The surface this binder covers is almost entirely helical: a strip of oily side chains, bordered by charged and polar ones, many of them basic. It belongs to the delta subunit of DNA polymerase III from Staphylococcus aureus, part of the clamp loader that places the sliding clamp on DNA. The chain used here may be only one domain of the protein.

Target sequence: VHTRRKKEQAIHLVKDLITMKEEPIKLLALITSNYRLFYQCKILSQKGYSGQQIAKTIGVHPYRVKLALGQVRHYQLDELLNIIDACAETDYKLKSSYMDKQLILELFILSL

The binder is a 63-residue miniprotein with two helices joined by a loop.

Starting binder sequence: MSLTLEEAAREAMEIFREGVREYREAREKGRNGENGEDPKKELRELEIEFLVFMILIYASEDD

In silico complex, binder last:
């Protein structure tokens, strides 16, 4: 039951963005940026920082921090580190593999 | 109650709309004009960032 996910909607969004001419490598960079932000927000939130203090400390727009703080309660720190490592592996595949870049990105999304 | 996929998406959309308002208010005060960037390009990048965030919500949510 917990393995059923709305990943079909996630894949549709990926396909739409690529149809709009966004590059898979750029989309992965944005995904990686979000998971890195989740990690930073989780660490700083556990130390008692407010969202405003986090945004100032990291140097990112406050709305990004507010979105991230809504998500960090769903992740453990080690889980985030593993996802970030998987992002780096996927980036390598996008730059070195003969496989279709969109397929590589979609398979990564399905693995989350 | 637990946070459903619809509730998570709704919360994210409300936060994004607030961010767009703040961006537009900053632009009206001329804050972004100092950088010389195309304002339409900045708004498009915010929208792309939001859509990527929605991908993550959908990819991680149990229904």
């Amino acid at each position: 039951v917990h393995t059923r996910r709305k990943k079909e909607q996630a894949i549709h969004l990926v396909k739409d963005l690529i149809t709009m001419k966004e590059e898979p490598i750029k989309l992965l960079a944005l995904i990686t940026s979000n998971y890195r932000l989740f990690y930073q927000c989780k660490i700083l939130s556990q130390k008692g920082y407010s969202g405003q203090q986090i945004a100032k400390t990291i140097g990112v727009h406050p709305y990004r921090v507010k979105l991230a703080l809504g998500q960090v309660r769903h992740y453990q720190l080690d889980e985030l580190l593993n996802i970030i490592d998987a992002c780096a592996e996927t980036d390598y595949k996008l730059k070195s593999s003969y496989m279709d870049k969109q397929l590589i990105l979609e398979l990564f999304i399905l693995s989350l | 109650m637990s946070l459903t996929l619809e509730e998570a998406a709704r919360e994210a959309m409300e936060i994004f709309r607030e961010g767009v308002r703040e961006y537009r208010e900053a632009r009206e005060k001329g804050r972004n004009g100092e950088n010389g960037e195309d304002p339409k390009k900045e708004l498009r990048e915010l929208e792309i960032e939001f859509l990527v965030f929605m991908i993550l919500i959908y990819a991680s949510e149990d229904d």

Structures and changes in binding alike come from a structure prediction model's view of the interface, not from the lab, so whether any of these designs really binds is unknown.

In the starting design, helix 2 does most of the work. Leu51, Val52, Phe53, Ile55 and Leu56 lie against the target's Leu13, Val14, Leu17, Leu30, Ile31 and Phe38, while Ile15 and Glu18 on helix 1 reach the target's Lys66. Each step below makes two swaps in the best design so far, the incumbent, and a pair is carried forward only if it is predicted to do better.

The first step is I48M/I55Q, both on helix 2. Ile48 sits against the target's Glu22, and Ile55 against its Leu13 and Val14. The predicted effect of I48M/I55Q on binding is strongly detrimental, and the starting design remains the incumbent. The model no longer places the binder with confidence, so there are no new contacts to read. A likely reason is that glutamine brings a polar group to an oily patch, though I48M is not cleared of blame.

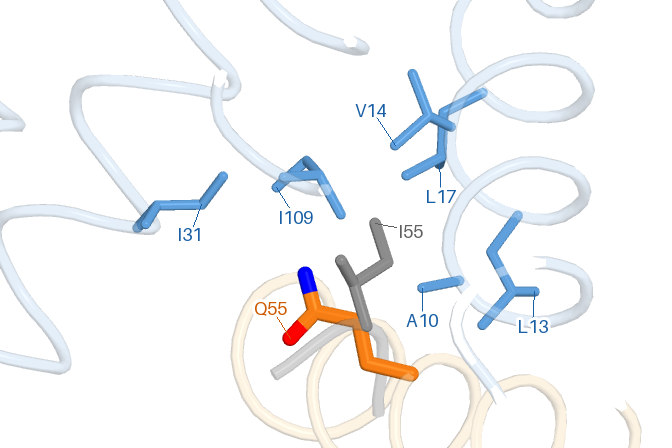
Close-up of I55Q laid onto the earlier design's pose, with the old side chain in gray, the new one in orange and target residues including Leu13, Val14 and Leu17 in blue. These views use one predicted model apiece and draw its polar contacts as dashes; the text counts only contacts that most of the models share.

Next comes Y58F/D63N. Tyr58, near the end of helix 2, lies on the target's Gln9, Ala10 and Leu13; Asp63, the last residue, has no steady partner. After Y58F/D63N, the binder is predicted to hold on to the target about as tightly as the incumbent does, and the swaps are not kept. Phe58 rests on the same three residues, and Asn63 still finds no steady partner. The tyrosine's hydroxyl seems to add little here, probably because the ring makes the contact.

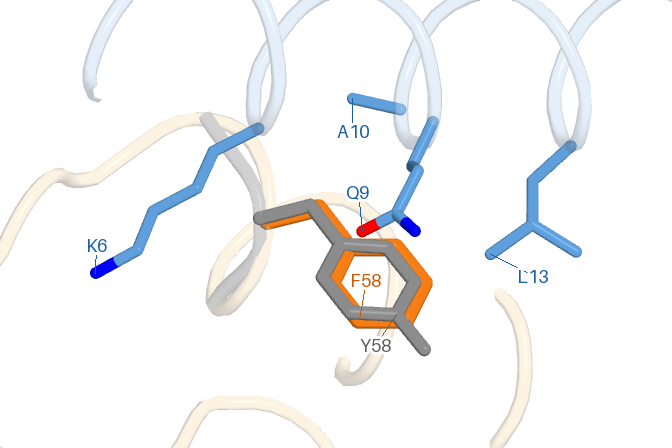
Close-up of Y58F, with the target's Lys6, Gln9, Ala10 and Leu13.

The third step is A8Q/F53M. Ala8 on helix 1 has no steady contact with the target, while Phe53 on helix 2 packs against its Phe38, Leu67 and Gln71. The predicted verdict on A8Q/F53M is greatly improved binding, and the pair becomes the new incumbent. Gln8 now hydrogen-bonds to the target's Gln71 and lies on His74. Met53 keeps Phe38 and Leu67 but gives up Gln71. Elsewhere, the binder's Glu49 gains a salt bridge with Arg64, and Glu45 loses one with Lys26. The longer, polar side chain at 8 plausibly helps by reaching a polar partner, but the two swaps can't be separated.

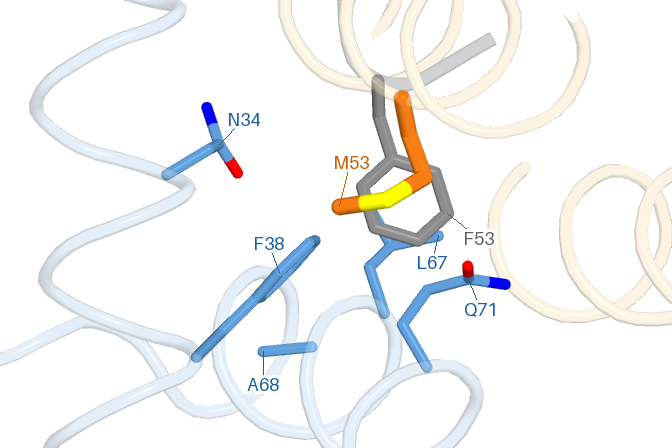
Close-up of F53M, with target residues including Phe38, Leu67 and Gln71.

Now G19Y/E49Q. Gly19, toward the end of helix 1, only grazes the target's Tyr63. Glu49, in this incumbent, hydrogen-bonds to Asn34 and both packs against and salt-bridges Arg64. With the incumbent as the baseline, G19Y/E49Q is predicted to lower affinity for the target, so the incumbent stands. Tyr19 picks up His61, with a hydrogen bond, and Tyr63. Gln49 still hydrogen-bonds to Arg64, but it has no charge to pair with the arginine's, which probably costs something.

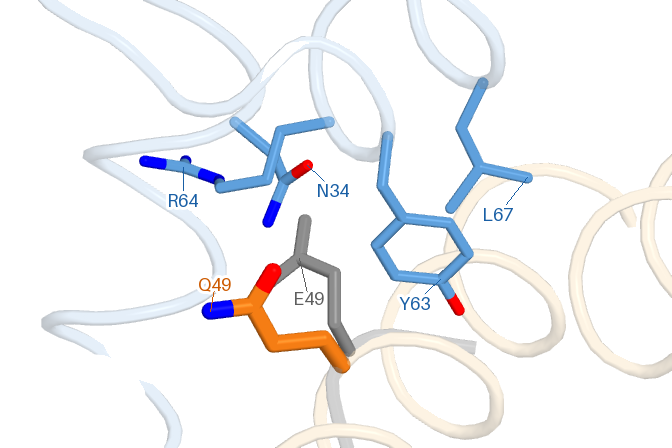
Close-up of E49Q, with the target's Asn34, Tyr63, Arg64 and Leu67.

The fifth step, I15E/A59E, puts an acid on each helix. Ile15 packs against the target's Tyr63, Lys66 and Leu67, and Ala59 against its Leu112. Summary for I15E/A59E: a large predicted setback, and neither swap is kept. The confident placement of the binder is gone. Both positions touch a leucine, and burying a charge against oily neighbors is the likely problem, even with Lys66 near position 15. Which glutamate does more harm is not resolved.

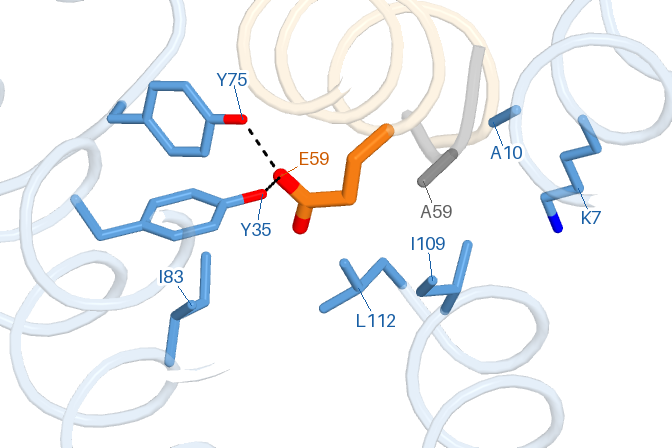
Close-up of A59E, with target residues including Ala10, Tyr35, Ile109 and Leu112.

E47K/I55Q follows, again on helix 2. Glu47 just brushes the target's Met20; Ile55 still covers Leu13 and Val14. The predicted effect of E47K/I55Q on binding is strongly detrimental, and the incumbent is unchanged. As in the first step, the model can't settle on a docked arrangement. I55Q is the swap the two steps share, which points toward the polar group at 55, although neither step tests it alone.

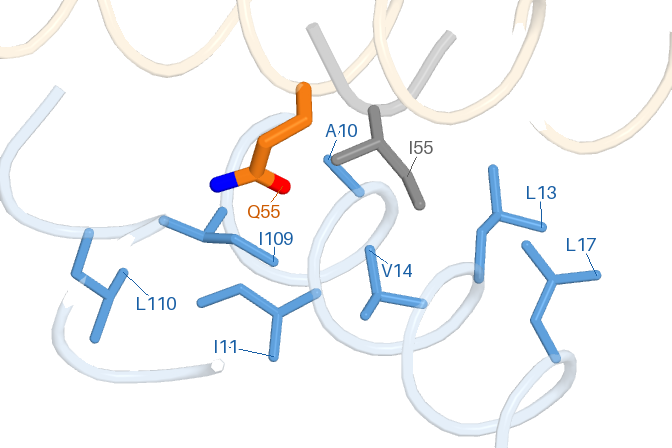
Close-up of I55Q in the step that also carries E47K, with target residues including Leu13, Val14, Leu17 and Ile109.

The seventh step is L3G/I15L. Leu3, in the loop before helix 1, lies on the target's Arg73; Ile15 touches Tyr63, Lys66 and Leu67. After L3G/I15L, the binder is predicted to hold on to the target more loosely than the incumbent does, so both swaps are dropped. Gly3 has only a glancing contact with His74, and Leu15 keeps Lys66 and Leu67 but not Tyr63. Both positions lose contact, most simply at 3, where glycine has no side chain to offer.

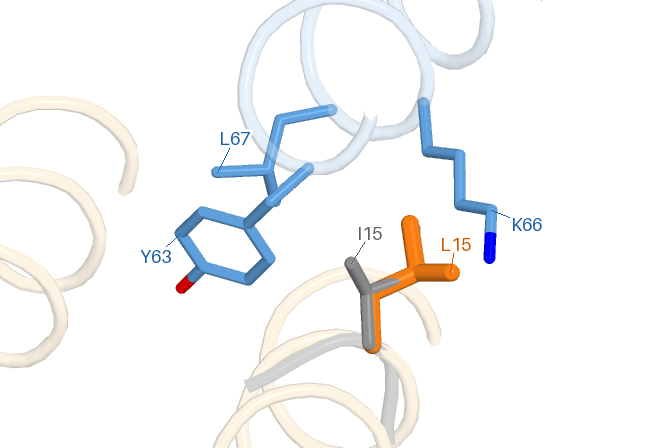
Close-up of I15L, with the target's Tyr63, Lys66 and Leu67.

Then S2T/I48D. Ser2 makes slight contact with the target's His74, and Ile48 packs against Glu22. The predicted verdict on S2T/I48D is reduced binding, and the incumbent holds its place. Thr2 packs more fully on His74, but Asp48 now sits near Glu22, and the binder's Glu61 loses its salt bridge with Lys7. Two negative charges close together probably repel, which would make I48D the more suspect swap.

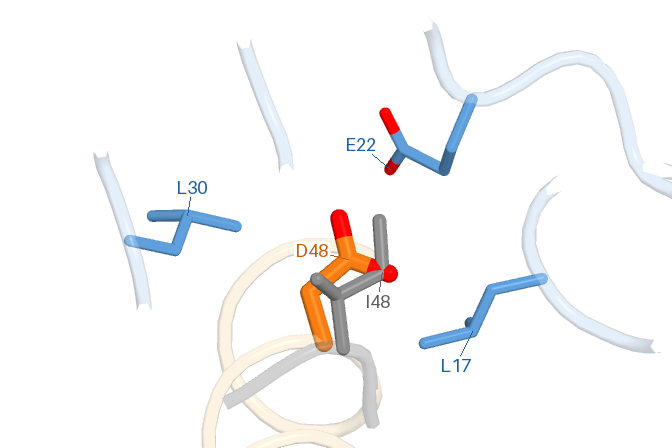
Close-up of I48D, with the target's Leu17, Glu22 and Leu30.

The ninth step is F16I/S60P. Phe16 on helix 1 skims the target's Tyr63, and Ser60, just past helix 2, skims Tyr75. With the incumbent as the baseline, F16I/S60P is predicted to lower affinity for the target by a wide margin; neither swap goes forward. Ile16 packs on Leu67, and Pro60 still makes only light contact, with Lys7 and Tyr75. Meanwhile Leu3 loses Arg73, Gln8 loses His74, and Leu46 loses its backbone hydrogen bond to Tyr63. Those losses fit a weaker interface, but they don't say which swap sets them off.

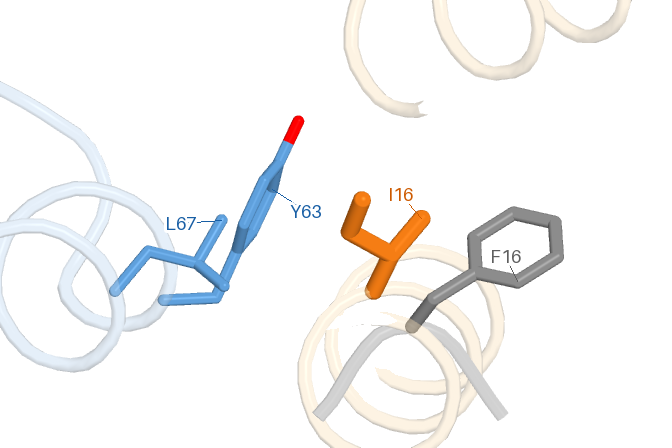
Close-up of F16I, with the target's Tyr63 and Leu67.

G19W/E61L is next. Gly19 barely meets the target's Tyr63, while Glu61, in the closing loop, packs on Thr3 and salt-bridges Lys7. Summary for G19W/E61L: a predicted setback, and the incumbent stays. Trp19 spreads over His61, Tyr63, Arg64 and Leu67, yet Leu61 has no steady partner, and Leu46 loses its contacts with Tyr63. The broad new aromatic contact evidently doesn't pay for the rest, and the contacts don't show which loss matters most.

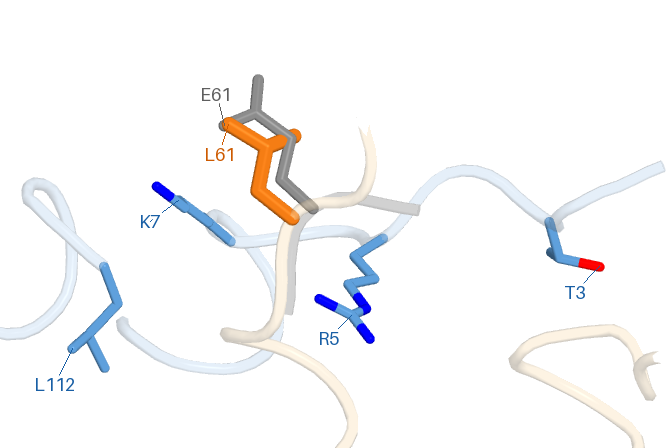
Close-up of E61L, with the target's Thr3, Arg5, Lys7 and Leu112.

The eleventh step is E47D/E49K. Glu47 grazes the target's Met20; Glu49 bonds to Asn34 and pairs with Arg64. The predicted effect of E47D/E49K on binding is strongly detrimental, leaving the incumbent in place. Asp47 touches nothing steadily, and Lys49 has only a faint contact with Tyr63. Contacts from Leu3 to Arg73 and from Ala59 to Leu112 go too. Reversing the charge opposite Arg64 likely swaps attraction for repulsion, though E47D comes along with it.

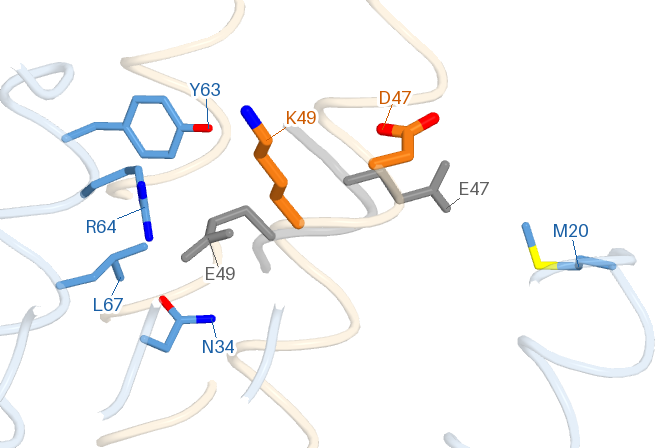
Close-up of E49K and E47D, with target residues including Met20, Asn34, Tyr63 and Arg64.

Helix 1 takes both swaps in Q8M/E18L. Gln8 hydrogen-bonds to the target's Gln71 and packs on His74; Glu18 salt-bridges Lys66. After Q8M/E18L, the binder is predicted to hold on to the target more loosely than the incumbent does, and the pair is set aside. Met8 still lies on His74 but has lost the hydrogen bond, and Leu18 has no steady contact. Each swap replaces a polar side chain with one that can't satisfy its polar partner, a likely reason for the drop.

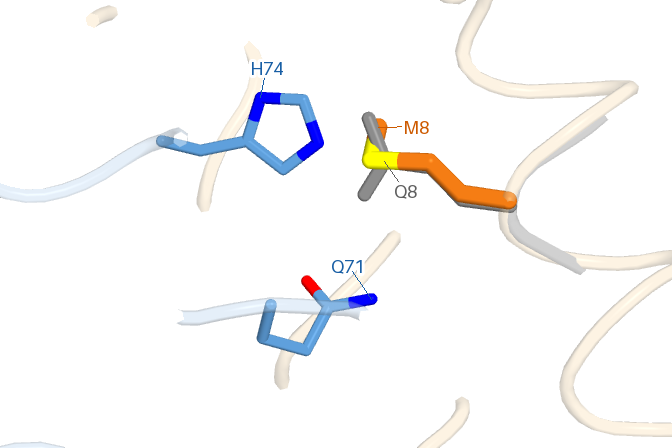
Close-up of Q8M, with the target's Gln71 and His74.

Step thirteen is L3K/I48V. Leu3 packs on the target's Arg73, and Ile48 on Glu22. The predicted verdict on L3K/I48V is unchanged binding, so the incumbent remains. Lys3 places a positive charge near that of Arg73, while Val48 keeps Glu22 and adds Leu17. Valine is a close, still oily stand-in for isoleucine, so its tolerance is no surprise. Any cost from the lysine must be small, or offset by its partner.

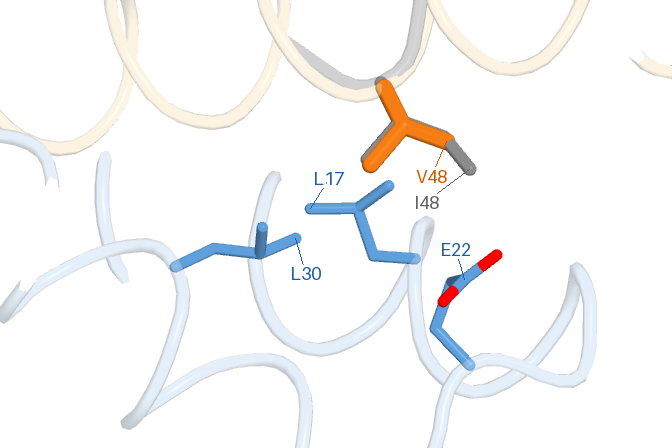
Close-up of I48V, with the target's Leu17, Glu22 and Leu30.

L46F/E49D returns to the middle of helix 2. Leu46 packs on the target's Tyr63 and hydrogen-bonds to it through its backbone; Glu49 bonds to Asn34 and pairs with Arg64. With the incumbent as the baseline, L46F/E49D is predicted to lower affinity for the target sharply, and neither swap is retained. Phe46 still packs on Tyr63, without the backbone bond. Asp49 only grazes Leu30, Tyr63 and Arg64. Aspartate keeps the charge but is shorter, so it probably falls short of its partners.

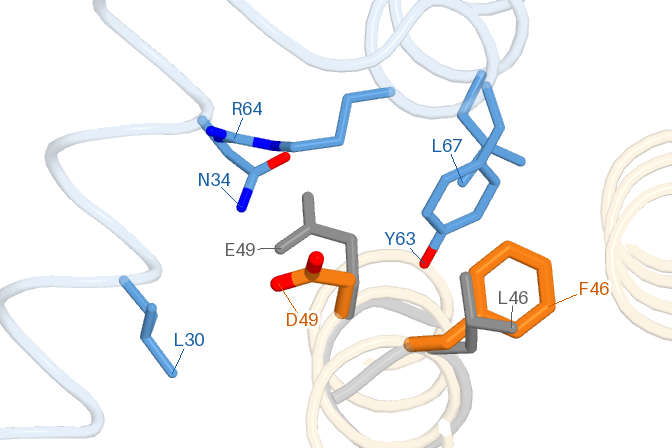
Close-up of E49D and L46F, with target residues including Asn34, Tyr63 and Arg64.

In E11N/E61H, Glu11 on helix 1 lightly touches the target's Gly70 and Arg73, and Glu61 packs on Thr3 and salt-bridges Lys7. Summary for E11N/E61H: a neutral change by prediction, and the incumbent continues. Asn11 loses its slight contact, His61 moves to Lys6, and Leu3 no longer packs on Arg73. The salt bridge to Lys7 therefore seems dispensable, at least in this pairing.

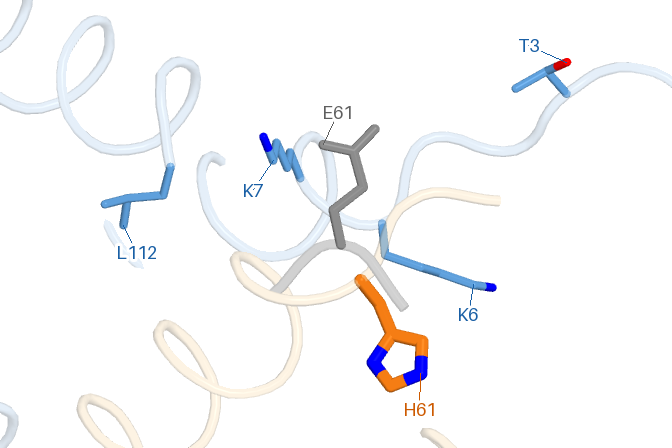
Close-up of E61H, with the target's Thr3, Lys6, Lys7 and Leu112.

The sixteenth step is L56Y/A59V. Leu56 packs against the target's Ile31, Asn34, Tyr35 and Phe38, and Ala59 against Leu112. The predicted effect of L56Y/A59V on binding is strongly detrimental, and the incumbent survives. No trustworthy docked arrangement remains. Both new side chains are larger than the old ones, so crowding is a reasonable guess, but no contacts are left to confirm it.

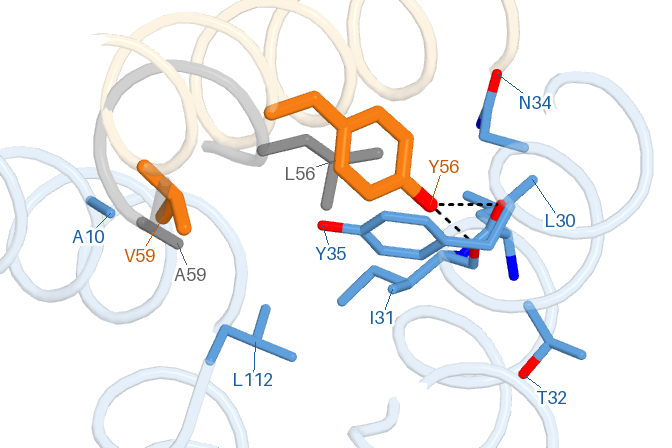
Close-up of L56Y and A59V, with target residues including Ile31, Asn34, Tyr35 and Leu112.

S2L/D63N works at the two ends of the chain. Ser2 barely reaches the target's His74, and Asp63 sits near Glu79, another negative charge. After S2L/D63N, the binder is predicted to hold on to the target more tightly than the incumbent does, and the pair becomes the new incumbent. Leu2 packs on Arg73 and His74, and Asn63 hydrogen-bonds to His74. Glu61 gives up its salt bridge with Lys7. The larger side chain at 2 and the removal of a like charge at 63 could each help. D63N was neutral alongside Y58F, but in an earlier background, so the split remains open.

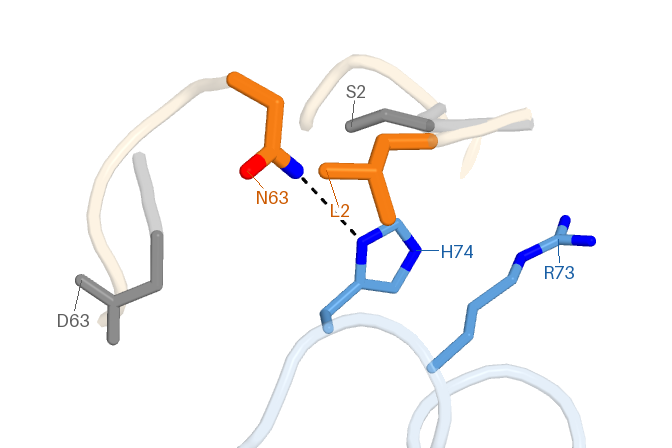
Close-up of D63N and S2L, the old binder laid onto the new pose, with the target's Arg73 and His74.

On that background comes G19Y/L51M. Gly19 brushes the target's Tyr63, and Leu51 packs on Leu17 and Met20. The predicted verdict on G19Y/L51M is unchanged binding, so the incumbent is kept. Tyr19 again gains His61 and Tyr63, and Met51 holds both of leucine's contacts, as one oily side chain replacing another might. Small gains elsewhere, such as Glu45 with Lys26, come with small losses, such as Met1's backbone bond to Arg73.

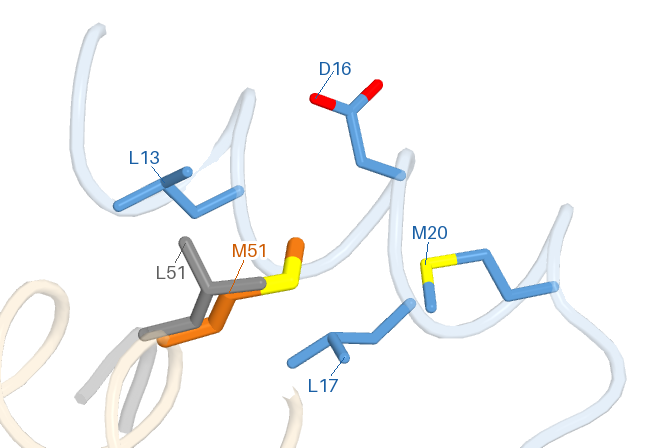
Close-up of L51M, with the target's Leu13, Asp16, Leu17 and Met20.

E47P/L56I also falls on helix 2. Glu47 barely meets the target's Met20, and Leu56 covers Ile31, Asn34, Tyr35 and Phe38. With the incumbent as the baseline, E47P/L56I is predicted to lower affinity for the target by a large amount, and the incumbent stays. Ile56 keeps all four contacts, but the whole pose shifts, and Leu2 loses Arg73 and His74. Proline fits poorly inside a helix, which may explain the shift, though L56I is not tested separately.

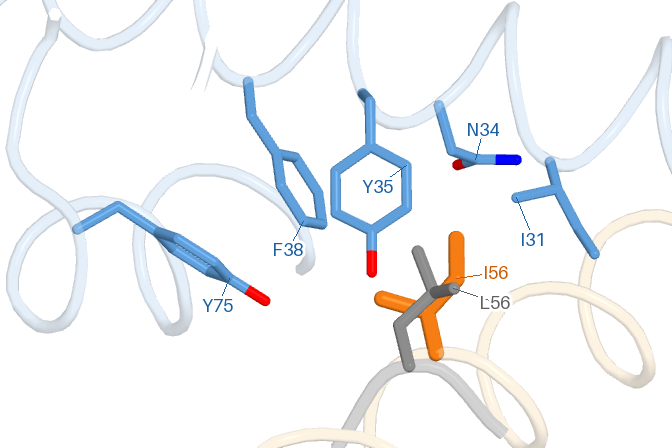
Close-up of L56I, with the target's Ile31, Asn34, Tyr35, Phe38 and Tyr75.

The overall best is therefore the design carrying A8Q, F53M, S2L and D63N, predicted to bind far better than the starting one.

Final binder sequence: MLLTLEEQAREAMEIFREGVREYREAREKGRNGENGEDPKKELRELEIEFLVMMILIYASEDN

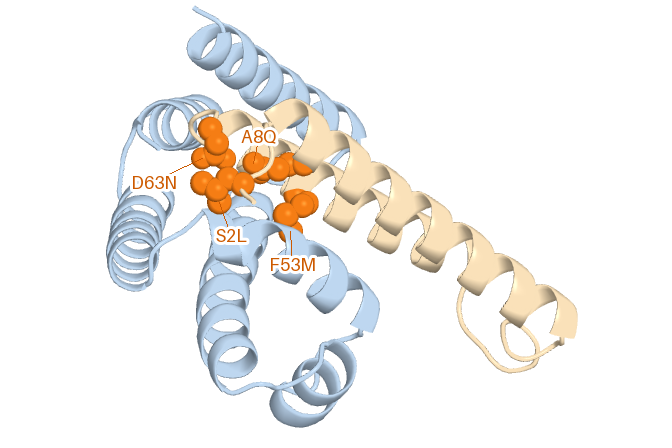
The whole final complex, target in pale blue and binder in pale orange, with the side chains that differ from the start shown as orange spheres.

What do the predictions favor against this target? First, an oily face on helix 2. Leu51, Val52, Met53, Ile55 and Leu56 cover the target's hydrophobic strip, and Ile15 supports them from helix 1. Both steps with glutamine at 55 are large predicted losses, as is the one with glutamate at 15 and 59. Exchanges between similar oily side chains look safer at 48 and 51, where valine and methionine sit in neutral pairs. At 56, tyrosine and isoleucine both appear in large losses, but always with a partner swap, so leucine is simply the cautious choice.

Second, a glutamate at 49, facing Arg64 and Asn34. Glutamine, lysine and aspartate there all come with predicted losses, which suggests that both charge and length matter. G19Y, glutamine's partner, is neutral in its other pairing, which strengthens the case against E49Q.

Third, fitting partners around the target's Gln71, Arg73 and His74: a polar, hydrogen-bonding side chain at 8, an oily one at 2 and an uncharged polar one at 63. These came in pairs, so their separate shares are unknown. Glu18 opposite Lys66 also looks worth keeping, while Glu61's salt bridge with Lys7 and Tyr58's hydroxyl look expendable.

The things to avoid are polar or charged groups in the oily strip, a negative charge at 48 beside Glu22, a positive one at 49 beside Arg64 and, more tentatively, proline within helix 2. Extra aromatic surface at 19 adds contacts, but no step there is predicted to improve binding.